# Mutating a minibinder against Thioredoxin-like 4A

Target, Thioredoxin-like 4A: KMSYMLPHLHNGWQVDQAILSEEDRVVVIRFGHDWDPTCMKMDEVLYSIAEKVKNFAVIYLVDITEVPDFNKMYELYDPCTVMFFFRYVILKLLFKRNIVVEV

Starting binder: DEEVERIQIIIRRKIKKYKRLMRKAMEAEGDEELEEEIEEVREELLEAAQELEAELEAQGEDSPEHQFFLFIVRMLIAALQ

A model of the two together, with the target as the first chain:
């Protein structure tokens, strides 16, 4: 299972820090569950591409039950959501919205 | 692959510069020279992202990995426009 090969974030603070601390790369976060079939297929793709995109993107996984902080805000109602964060602009996903504007 | 990697390194460098300038702008309200510099870097970053998109499209690969890479680049382009 490729999900174990990608870094996980375990609380809202870690998610915030991952987004804020990345100075030179786009932050990609998959919200869902490692056991969900749709997430498993996505995680295979994410793992296979992680090295190819490492110079401008970093990939994290988040369990939406363990970290419910963003579910309402980002409308994480699908079993698998991939969001893109780029701090100085608001990024929107094909399937979900990204919110990068910080106070 | 070599060209893709080269463009990615340029993009990373420009993202770092863009983020640094945006943080400065939050602290220096109304600095027109800073705002002009931000706009210049935004345009340069957009051009680099569009170059990467073109290179990936020219490779013509149909794999899910390639398509997701292209998707990430297109999201960056959309965010910069």
């Amino acid at each position: 299972k490729m999900s174990y090969m990608l870094p996980h974030l375990h609380n809202g603070w870690q998610v915030d820090q991952a987004i804020l601390s990345e100075e030179d790369r786009v932050v990609v976060i998959r919200f869902g569950h490692d056991w969900d079939p749709t997430c498993m297929k996505m995680d295979e793709v994410l793992y296979s591409i992680a090295e190819k995109v490492k110079n401008f993107a970093v990939i994290y996984l988040v369990d939406i039950t363990e970290v419910p902080d963003f579910n309402k805000m980002y409308e994480l109602y699908d079993p698998c959501t991939v969001m893109f964060f780029f701090r100085y602009v608001i990024l929107k996903l094909l399937f979900k919205r990204n919110i990068v504007v910080e106070v | 692959d070599e060209e893709v990697e080269r463009i990615q390194i340029i993009i990373r460098r420009k993202i770092k510069k863009y983020k640094r300038l945006m943080r400065k702008a939050m602290e220096a309200e109304g600095d027109e020279e800073l705002e002009e510099e931000i706009e210049e870097v935004r345009e340069e970053l957009l051009e680099a992202a569009q170059e990467l998109e073109a290179e990936l499209e020219a490779q013509g690969e149909d794999s899910p990995e390639h398509q997701f890479f292209l998707f990430i680049v297109r999201m960056l382009i959309a965010a910069l426009q």

Every structure and change in binding described here is a computed prediction, with nothing measured in the lab.

## 1. L80F

How should the binder mutant L80F rank against the parent sequence, meaning the best design so far?

Result: Below it in predicted binding, so the starting design stays. L80, on the binder's helix 3, only grazes target F86 and Y88. With phenylalanine, the binder cannot be placed with confidence. The ring may be too bulky here, though the contacts do not establish that.

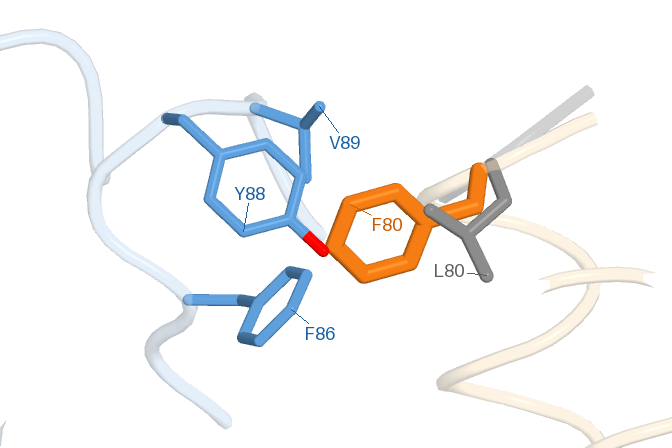
L80F laid onto the earlier pose, with the old side chain gray, the new one orange, and target F86, Y88 and V89 blue. Dashes in these pictures mark polar contacts in a single prediction; the description keeps to bonds found in a majority of the models.

## 2. Q8H+K16R

Does Q8H+K16R hurt predicted binding?

Result: Yes, severely, and the pair is dropped. On the binder's helix 1, Q8 hydrogen-bonds to the backbone of target K52 and rests against N55 and F56, while K16 lies against target D24. The mutant has no reliable pose. Histidine may not reproduce glutamine's hydrogen bond, but this pair alone cannot assign blame.

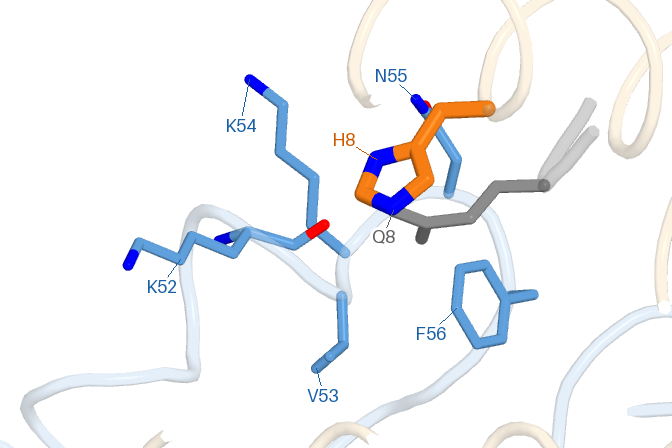
Q8H beside target K52, N55 and F56.

## 3. M75Q

Suppose we introduce M75Q. What happens to predicted binding?

Result: It increases, and this mutant becomes the parent sequence. On helix 3, methionine lies against target F84. Glutamine keeps that contact and also reaches target V101. A polar tip on a similar length may suit the edge of this hydrophobic patch, although the V101 contact does not persist in later models.

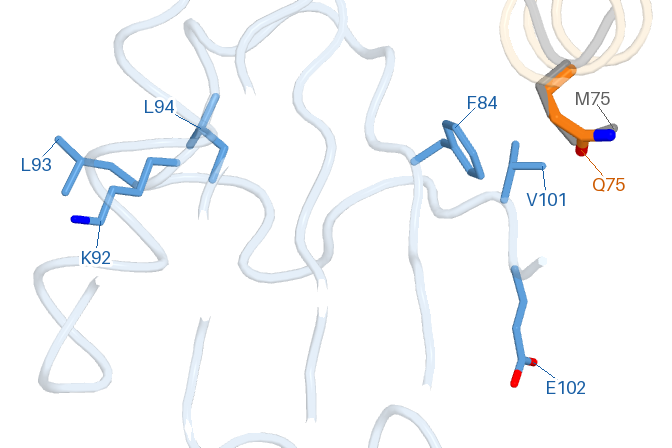
M75Q near target F84 and V101.

## 4. I15A+K16R

Where should I15A+K16R rank against the parent sequence?

Result: Above it in predicted binding, and both mutations carry forward. Alanine still meets target D24 and F86, as isoleucine did. Arginine, where lysine merely touched D24, forms salt bridges with target E23 and D24. Binder Q8 also gains a hydrogen bond to the target's N55 backbone. Less bulk and better charge pairing could both contribute.

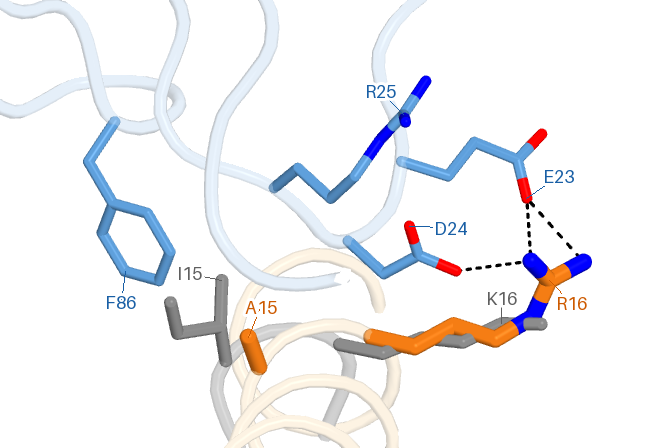
I15A+K16R facing target E23, D24 and F86.

## 5. E5Q

Is E5Q expected to hurt binding?

Result: No, predicted binding is essentially unchanged, and E5 stays. Near the start of helix 1, glutamate hardly reaches target N55. Glutamine hydrogen-bonds to N55 and to the target's K52 backbone. Why no gain? Perhaps such exposed bonds merely replace bonds to water.

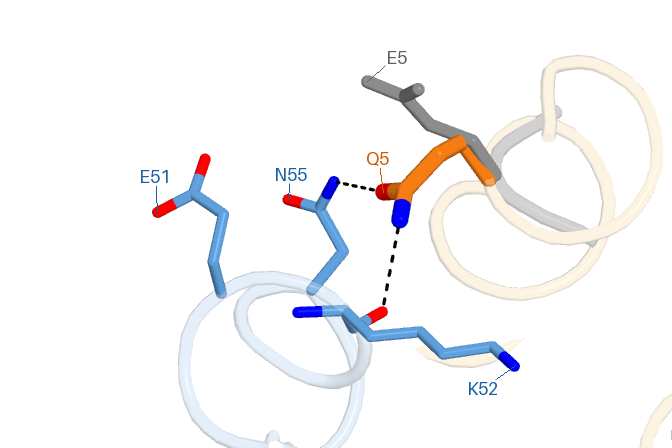
E5Q beside target K52 and N55.

## 6. I9H+K19W

If we introduce I9H+K19W, how does predicted binding respond?

Result: It falls steeply, so neither mutation is kept. Histidine loosens position 9's contact with target N55. Tryptophan at 19 touches target E23, R87 and Y88, but gives up lysine's contact with F86 and its hydrogen bond to the E22 backbone. Binder Y18 also leaves F86, and binder R12 loses its hydrogen bond to N55. Either mutation could be responsible.

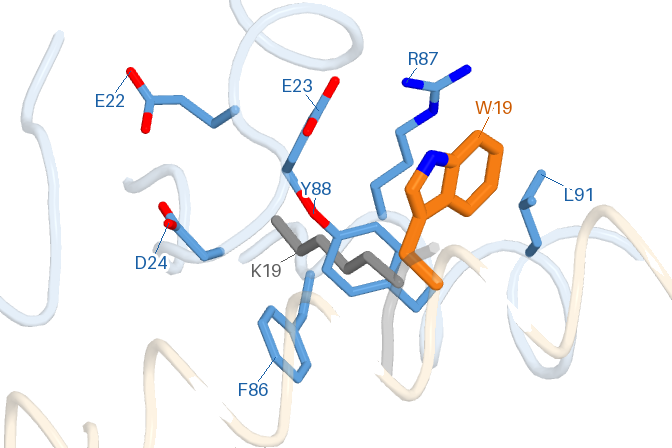
K19W among target E22, E23, F86, R87 and Y88.

## 7. D1N+A15F

How should D1N+A15F compare with the parent sequence?

Result: Far below it in predicted binding, and the pair is discarded. The binder's first residue loses a faint contact with target K52. Phenylalanine at 15 adds target V26 to D24 and F86, but the pose shifts, and binder Y18, K19 and L45 all leave F86. Crowding by the ring is a plausible cause, though it is not tested alone.

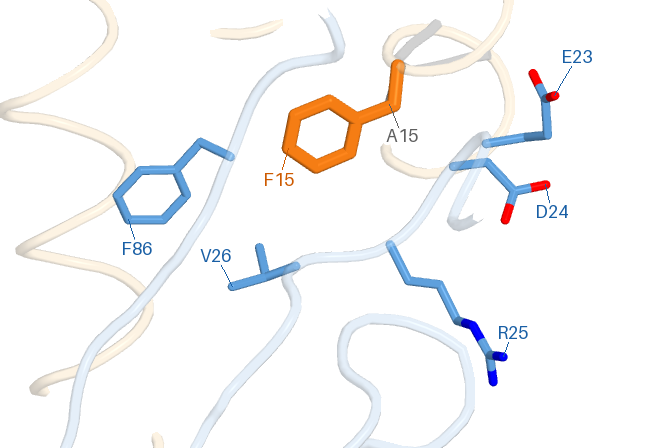
A15F against target D24, V26 and F86.

## 8. Q8N+M26R

Does Q8N+M26R weaken binding in the prediction?

Result: Yes, greatly, and the parent sequence stands. Binder Q8 hydrogen-bonds to the backbone of target K52, N55 and F56; the shorter asparagine reaches only K52. At binder position 26, arginine trades methionine's contact with target Y88 for a salt bridge to E23. The binder shifts, and its R12 loses the salt bridge to target D24. The new charge pair evidently does not make up for the losses.

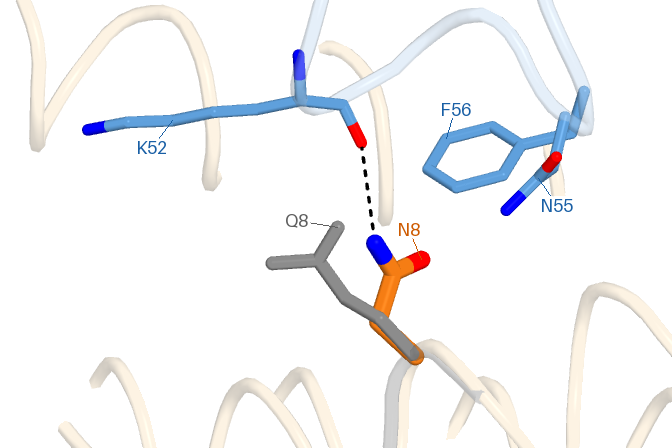
Q8N near target K52, N55 and F56, with the old binder laid onto the new pose.

## 9. Q8Y+E65R

Say we make Q8Y+E65R. What becomes of predicted binding?

Result: It drops sharply, and both mutations are set aside. No dependable pose emerges. Tyrosine removes the amide that binder Q8 offers the target backbone. On helix 3, arginine reverses the charge of E65, which hydrogen-bonds to target S48 and touches I49. Either change could unseat the binder.

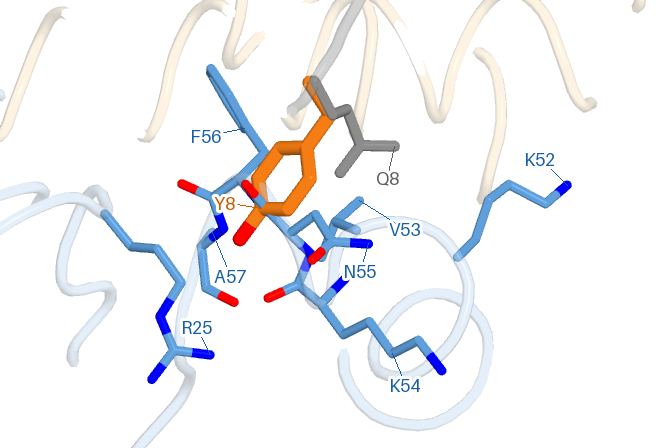
Q8Y laid onto the earlier pose, near target K52, N55 and F56.

## 10. R16K

Where should R16K stand relative to the parent sequence?

Result: Below it in predicted binding, so R16 stays. Lysine keeps the salt bridge to target E23 but loses D24. Arginine's broad charged group probably spans the neighbouring acids better. This reversal supports a share of the credit for K16R in mutant 4, and points to Q8H as the likelier problem in mutant 2.

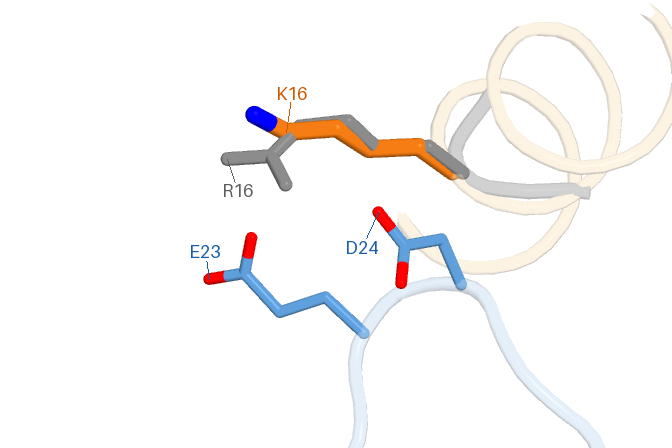
R16K facing target E23 and D24.

## 11. R12W+Q75V

Does R12W+Q75V harm predicted binding?

Result: Yes, badly, and it is not retained. The binder's placement becomes uncertain. Its R12 forms a salt bridge with target D24 and a hydrogen bond with N55, despite the like charge of nearby R25; tryptophan cannot supply that salt bridge. Binder Q75, here just brushing target V100, becomes shorter and nonpolar. The two effects cannot be separated.

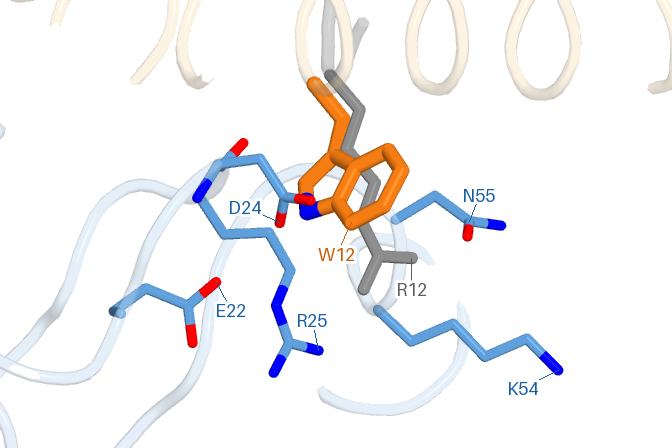
R12W laid onto the earlier pose, near target D24, R25 and N55.

## 12. M26A+F71V

Now introduce M26A+F71V. What is binding expected to do?

Result: It stays about the same in the prediction, and the parent sequence is unchanged. Alanine gives up methionine's contact with target Y88 and only skims L91. Valine, on helix 3, still meets target F84 and adds V103. Neither large side chain seems essential, although opposing effects could cancel.

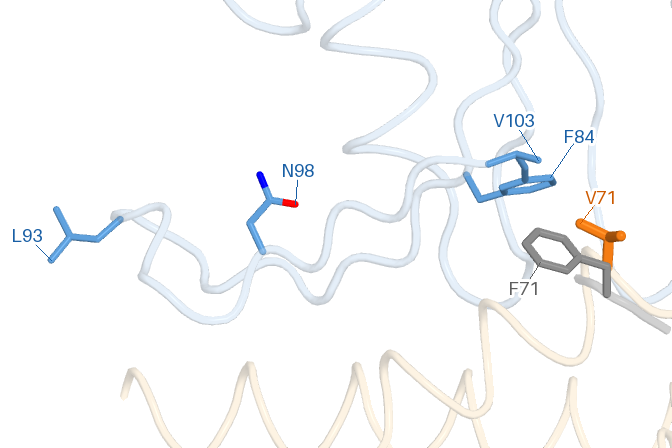
F71V beside target F84 and V103.

## 13. R12K+L52R

How should R12K+L52R rank against the parent sequence?

Result: Far lower in predicted binding, so we leave it behind. No convincing pose is found. Lysine keeps the charge at 12 but may not bridge target D24 and N55 as arginine does. On helix 2, L52R puts a charge where leucine lies against target F56. Either could be costly.

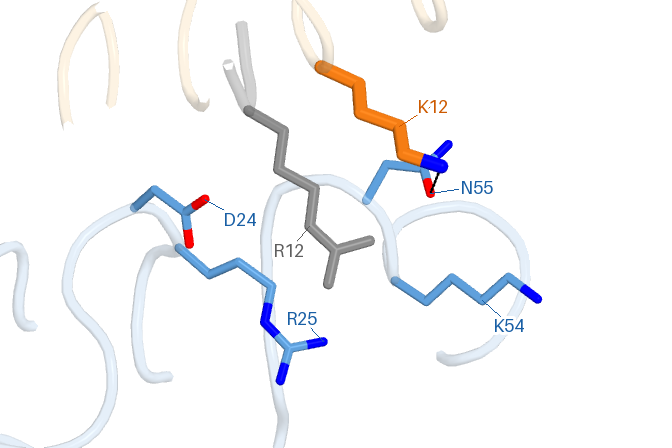
R12K near target D24, R25 and N55.

## 14. K19R

Is K19R predicted to hurt binding?

Result: Yes, and K19 remains. Arginine keeps the hydrogen bond to the target's E22 backbone and adds one to L20. However, it leaves target F86 for Y88 and brings its charge close to R87. Tryptophan also lost F86, which suggests that lysine's slender chain fits here better than bulkier groups.

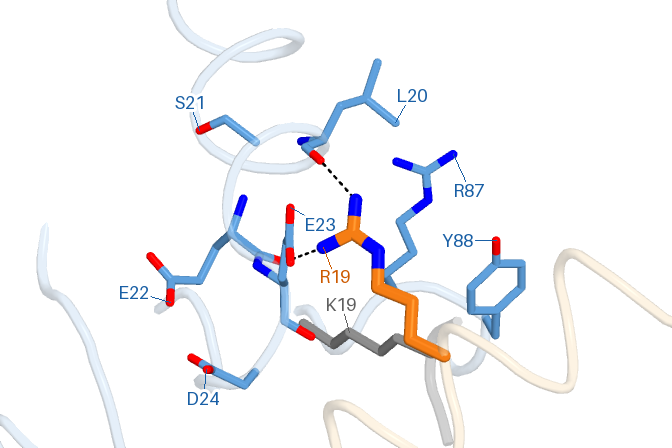
K19R among target L20, E22, R87 and Y88.

## 15. L45A

Suppose we make L45A. What happens to predicted binding?

Result: It decreases a great deal, and L45 is kept. From helix 2, leucine reaches target F86; with alanine, the complex has no trustworthy pose. Shortening the side chain probably removes hydrophobic cover from F86, and might also loosen the binder's own helical bundle.

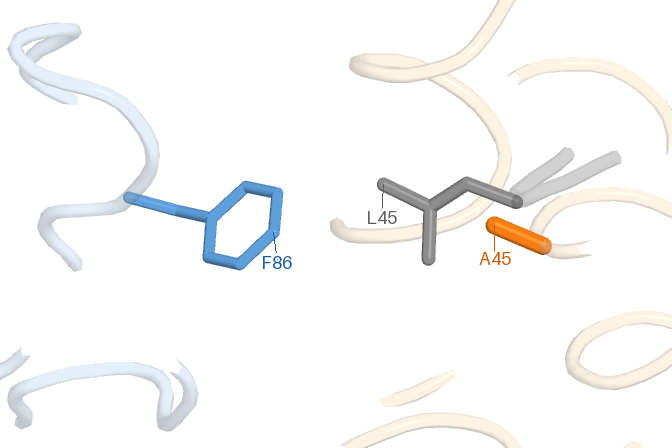
L45A opposite target F86.

## 16. L45V+F68N

Where should L45V+F68N fall relative to the parent sequence?

Result: Far beneath it in predicted binding, and neither mutation carries forward. Again the pose is unresolved. Valine shortens the binder's reach toward target F86. Asparagine puts a small polar group where binder F68 covers target M42, V45, L46, I49 and F84. Both plausibly weaken hydrophobic packing, in unknown proportions.

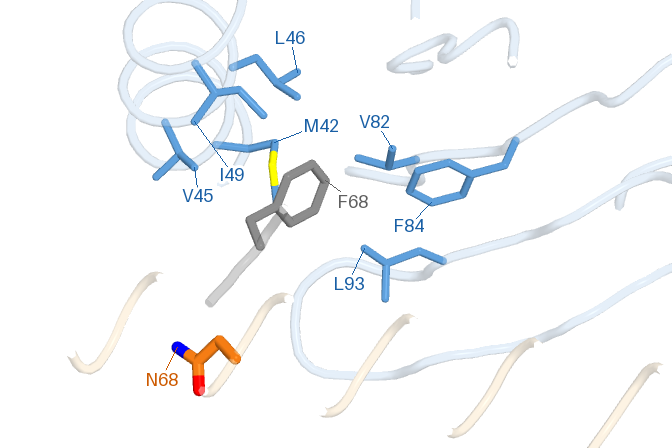
F68N laid onto the earlier pose, among target M42, V45, L46, I49 and F84.

## 17. I11V+P64R

Does I11V+P64R hurt predicted binding?

Result: No, it helps, and this mutant becomes the parent sequence. Valine keeps isoleucine's contact with target F56. At 64, on helix 3, proline barely reaches target V45, and arginine only brushes V45 and K41. These small contact changes do not explain the gain, and neither mutation can claim it alone.

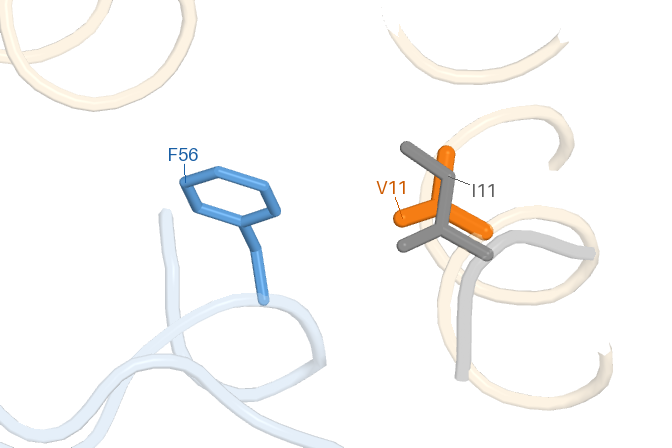
I11V against target F56.

## 18. K19R+Q75V

If we introduce K19R+Q75V, what does predicted binding do?

Result: It declines steeply, and the pair is rejected. The mutant cannot be positioned reliably. In the parent sequence, K19 hydrogen-bonds to the backbone of target E22 and R25, and Q75 touches target F84. K19R alone was already unfavorable. Valine may add to the damage, but it is never tested singly.

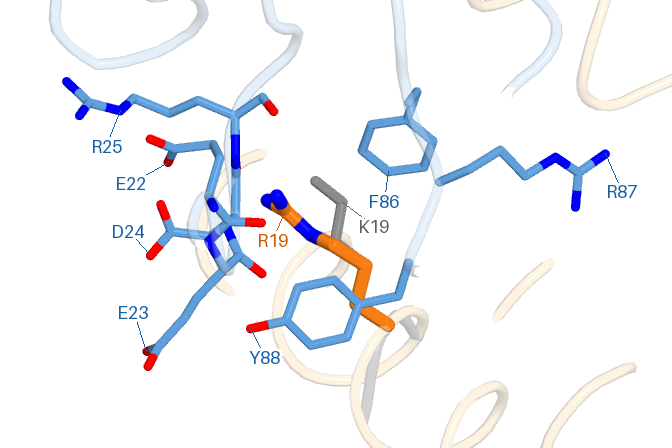
K19R laid onto the earlier pose, near target E22, R25 and F86.

## 19. F68I

How should F68I rank against the parent sequence?

Result: Below it in predicted binding, so F68 stays. Isoleucine holds on to target V45 but loses M42, L46, I49 and F84. Being hydrophobic is apparently not enough: this patch seems to need the ring's breadth and reach.

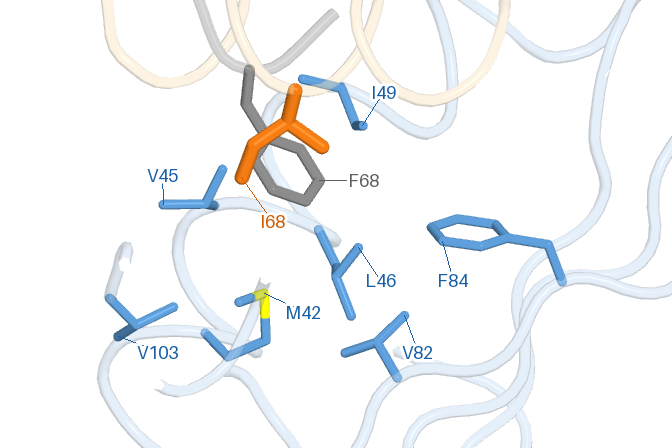
F68I among target M42, V45, L46, I49 and F84.

## What the predictions favor

The best design is mutant 17, carrying I11V+I15A+K16R+P64R+M75Q. It has a confidently modelled interface and far better predicted binding than the start.

Final binder: DEEVERIQIIVRRKARKYKRLMRKAMEAEGDEELEEEIEEVREELLEAAQELEAELEAQGEDSREHQFFLFIVRQLIAALQ

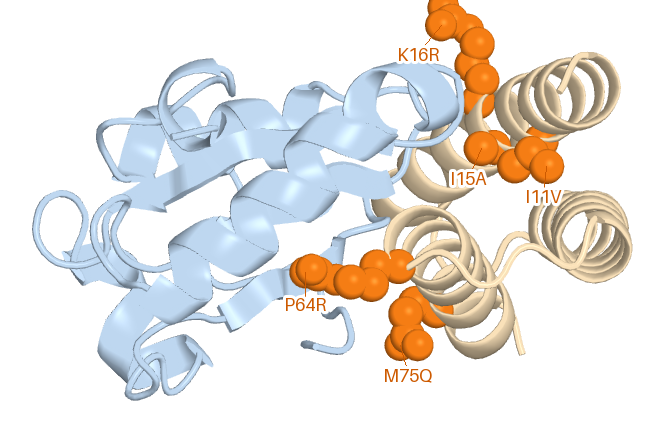
The final complex, with the target pale blue, the binder pale orange, and side chains that differ from the start as orange spheres.

The predictions favor hydrophobic side chains large enough to cover the target's nonpolar surface. Binder F68 spans the target helix from M42 to I49 along with F84, and binder L45 reaches target F86. Binder V11, L52, F69, I72, V73 and L76 gather around target F56.

Around that surface, they favor well-fitted polar groups. Arginine at binder position 16 pairs with target E23 and D24, while lysine at 19 bonds to the nearby backbone and touches F86. Glutamine does better than methionine at 75. Binder Q8, bonded to the target backbone, R12, bridging target D24 and N55, and E65, bonded to target S48, also look worth keeping, although they were only mutated in pairs.

The changes to avoid are smaller side chains at binder positions 45 and 68, and extra bulk at 19, 80 and probably 15. Nor does keeping a charge or adding a hydrogen bond ensure better predicted binding: this target appears to want the right length and shape at each position.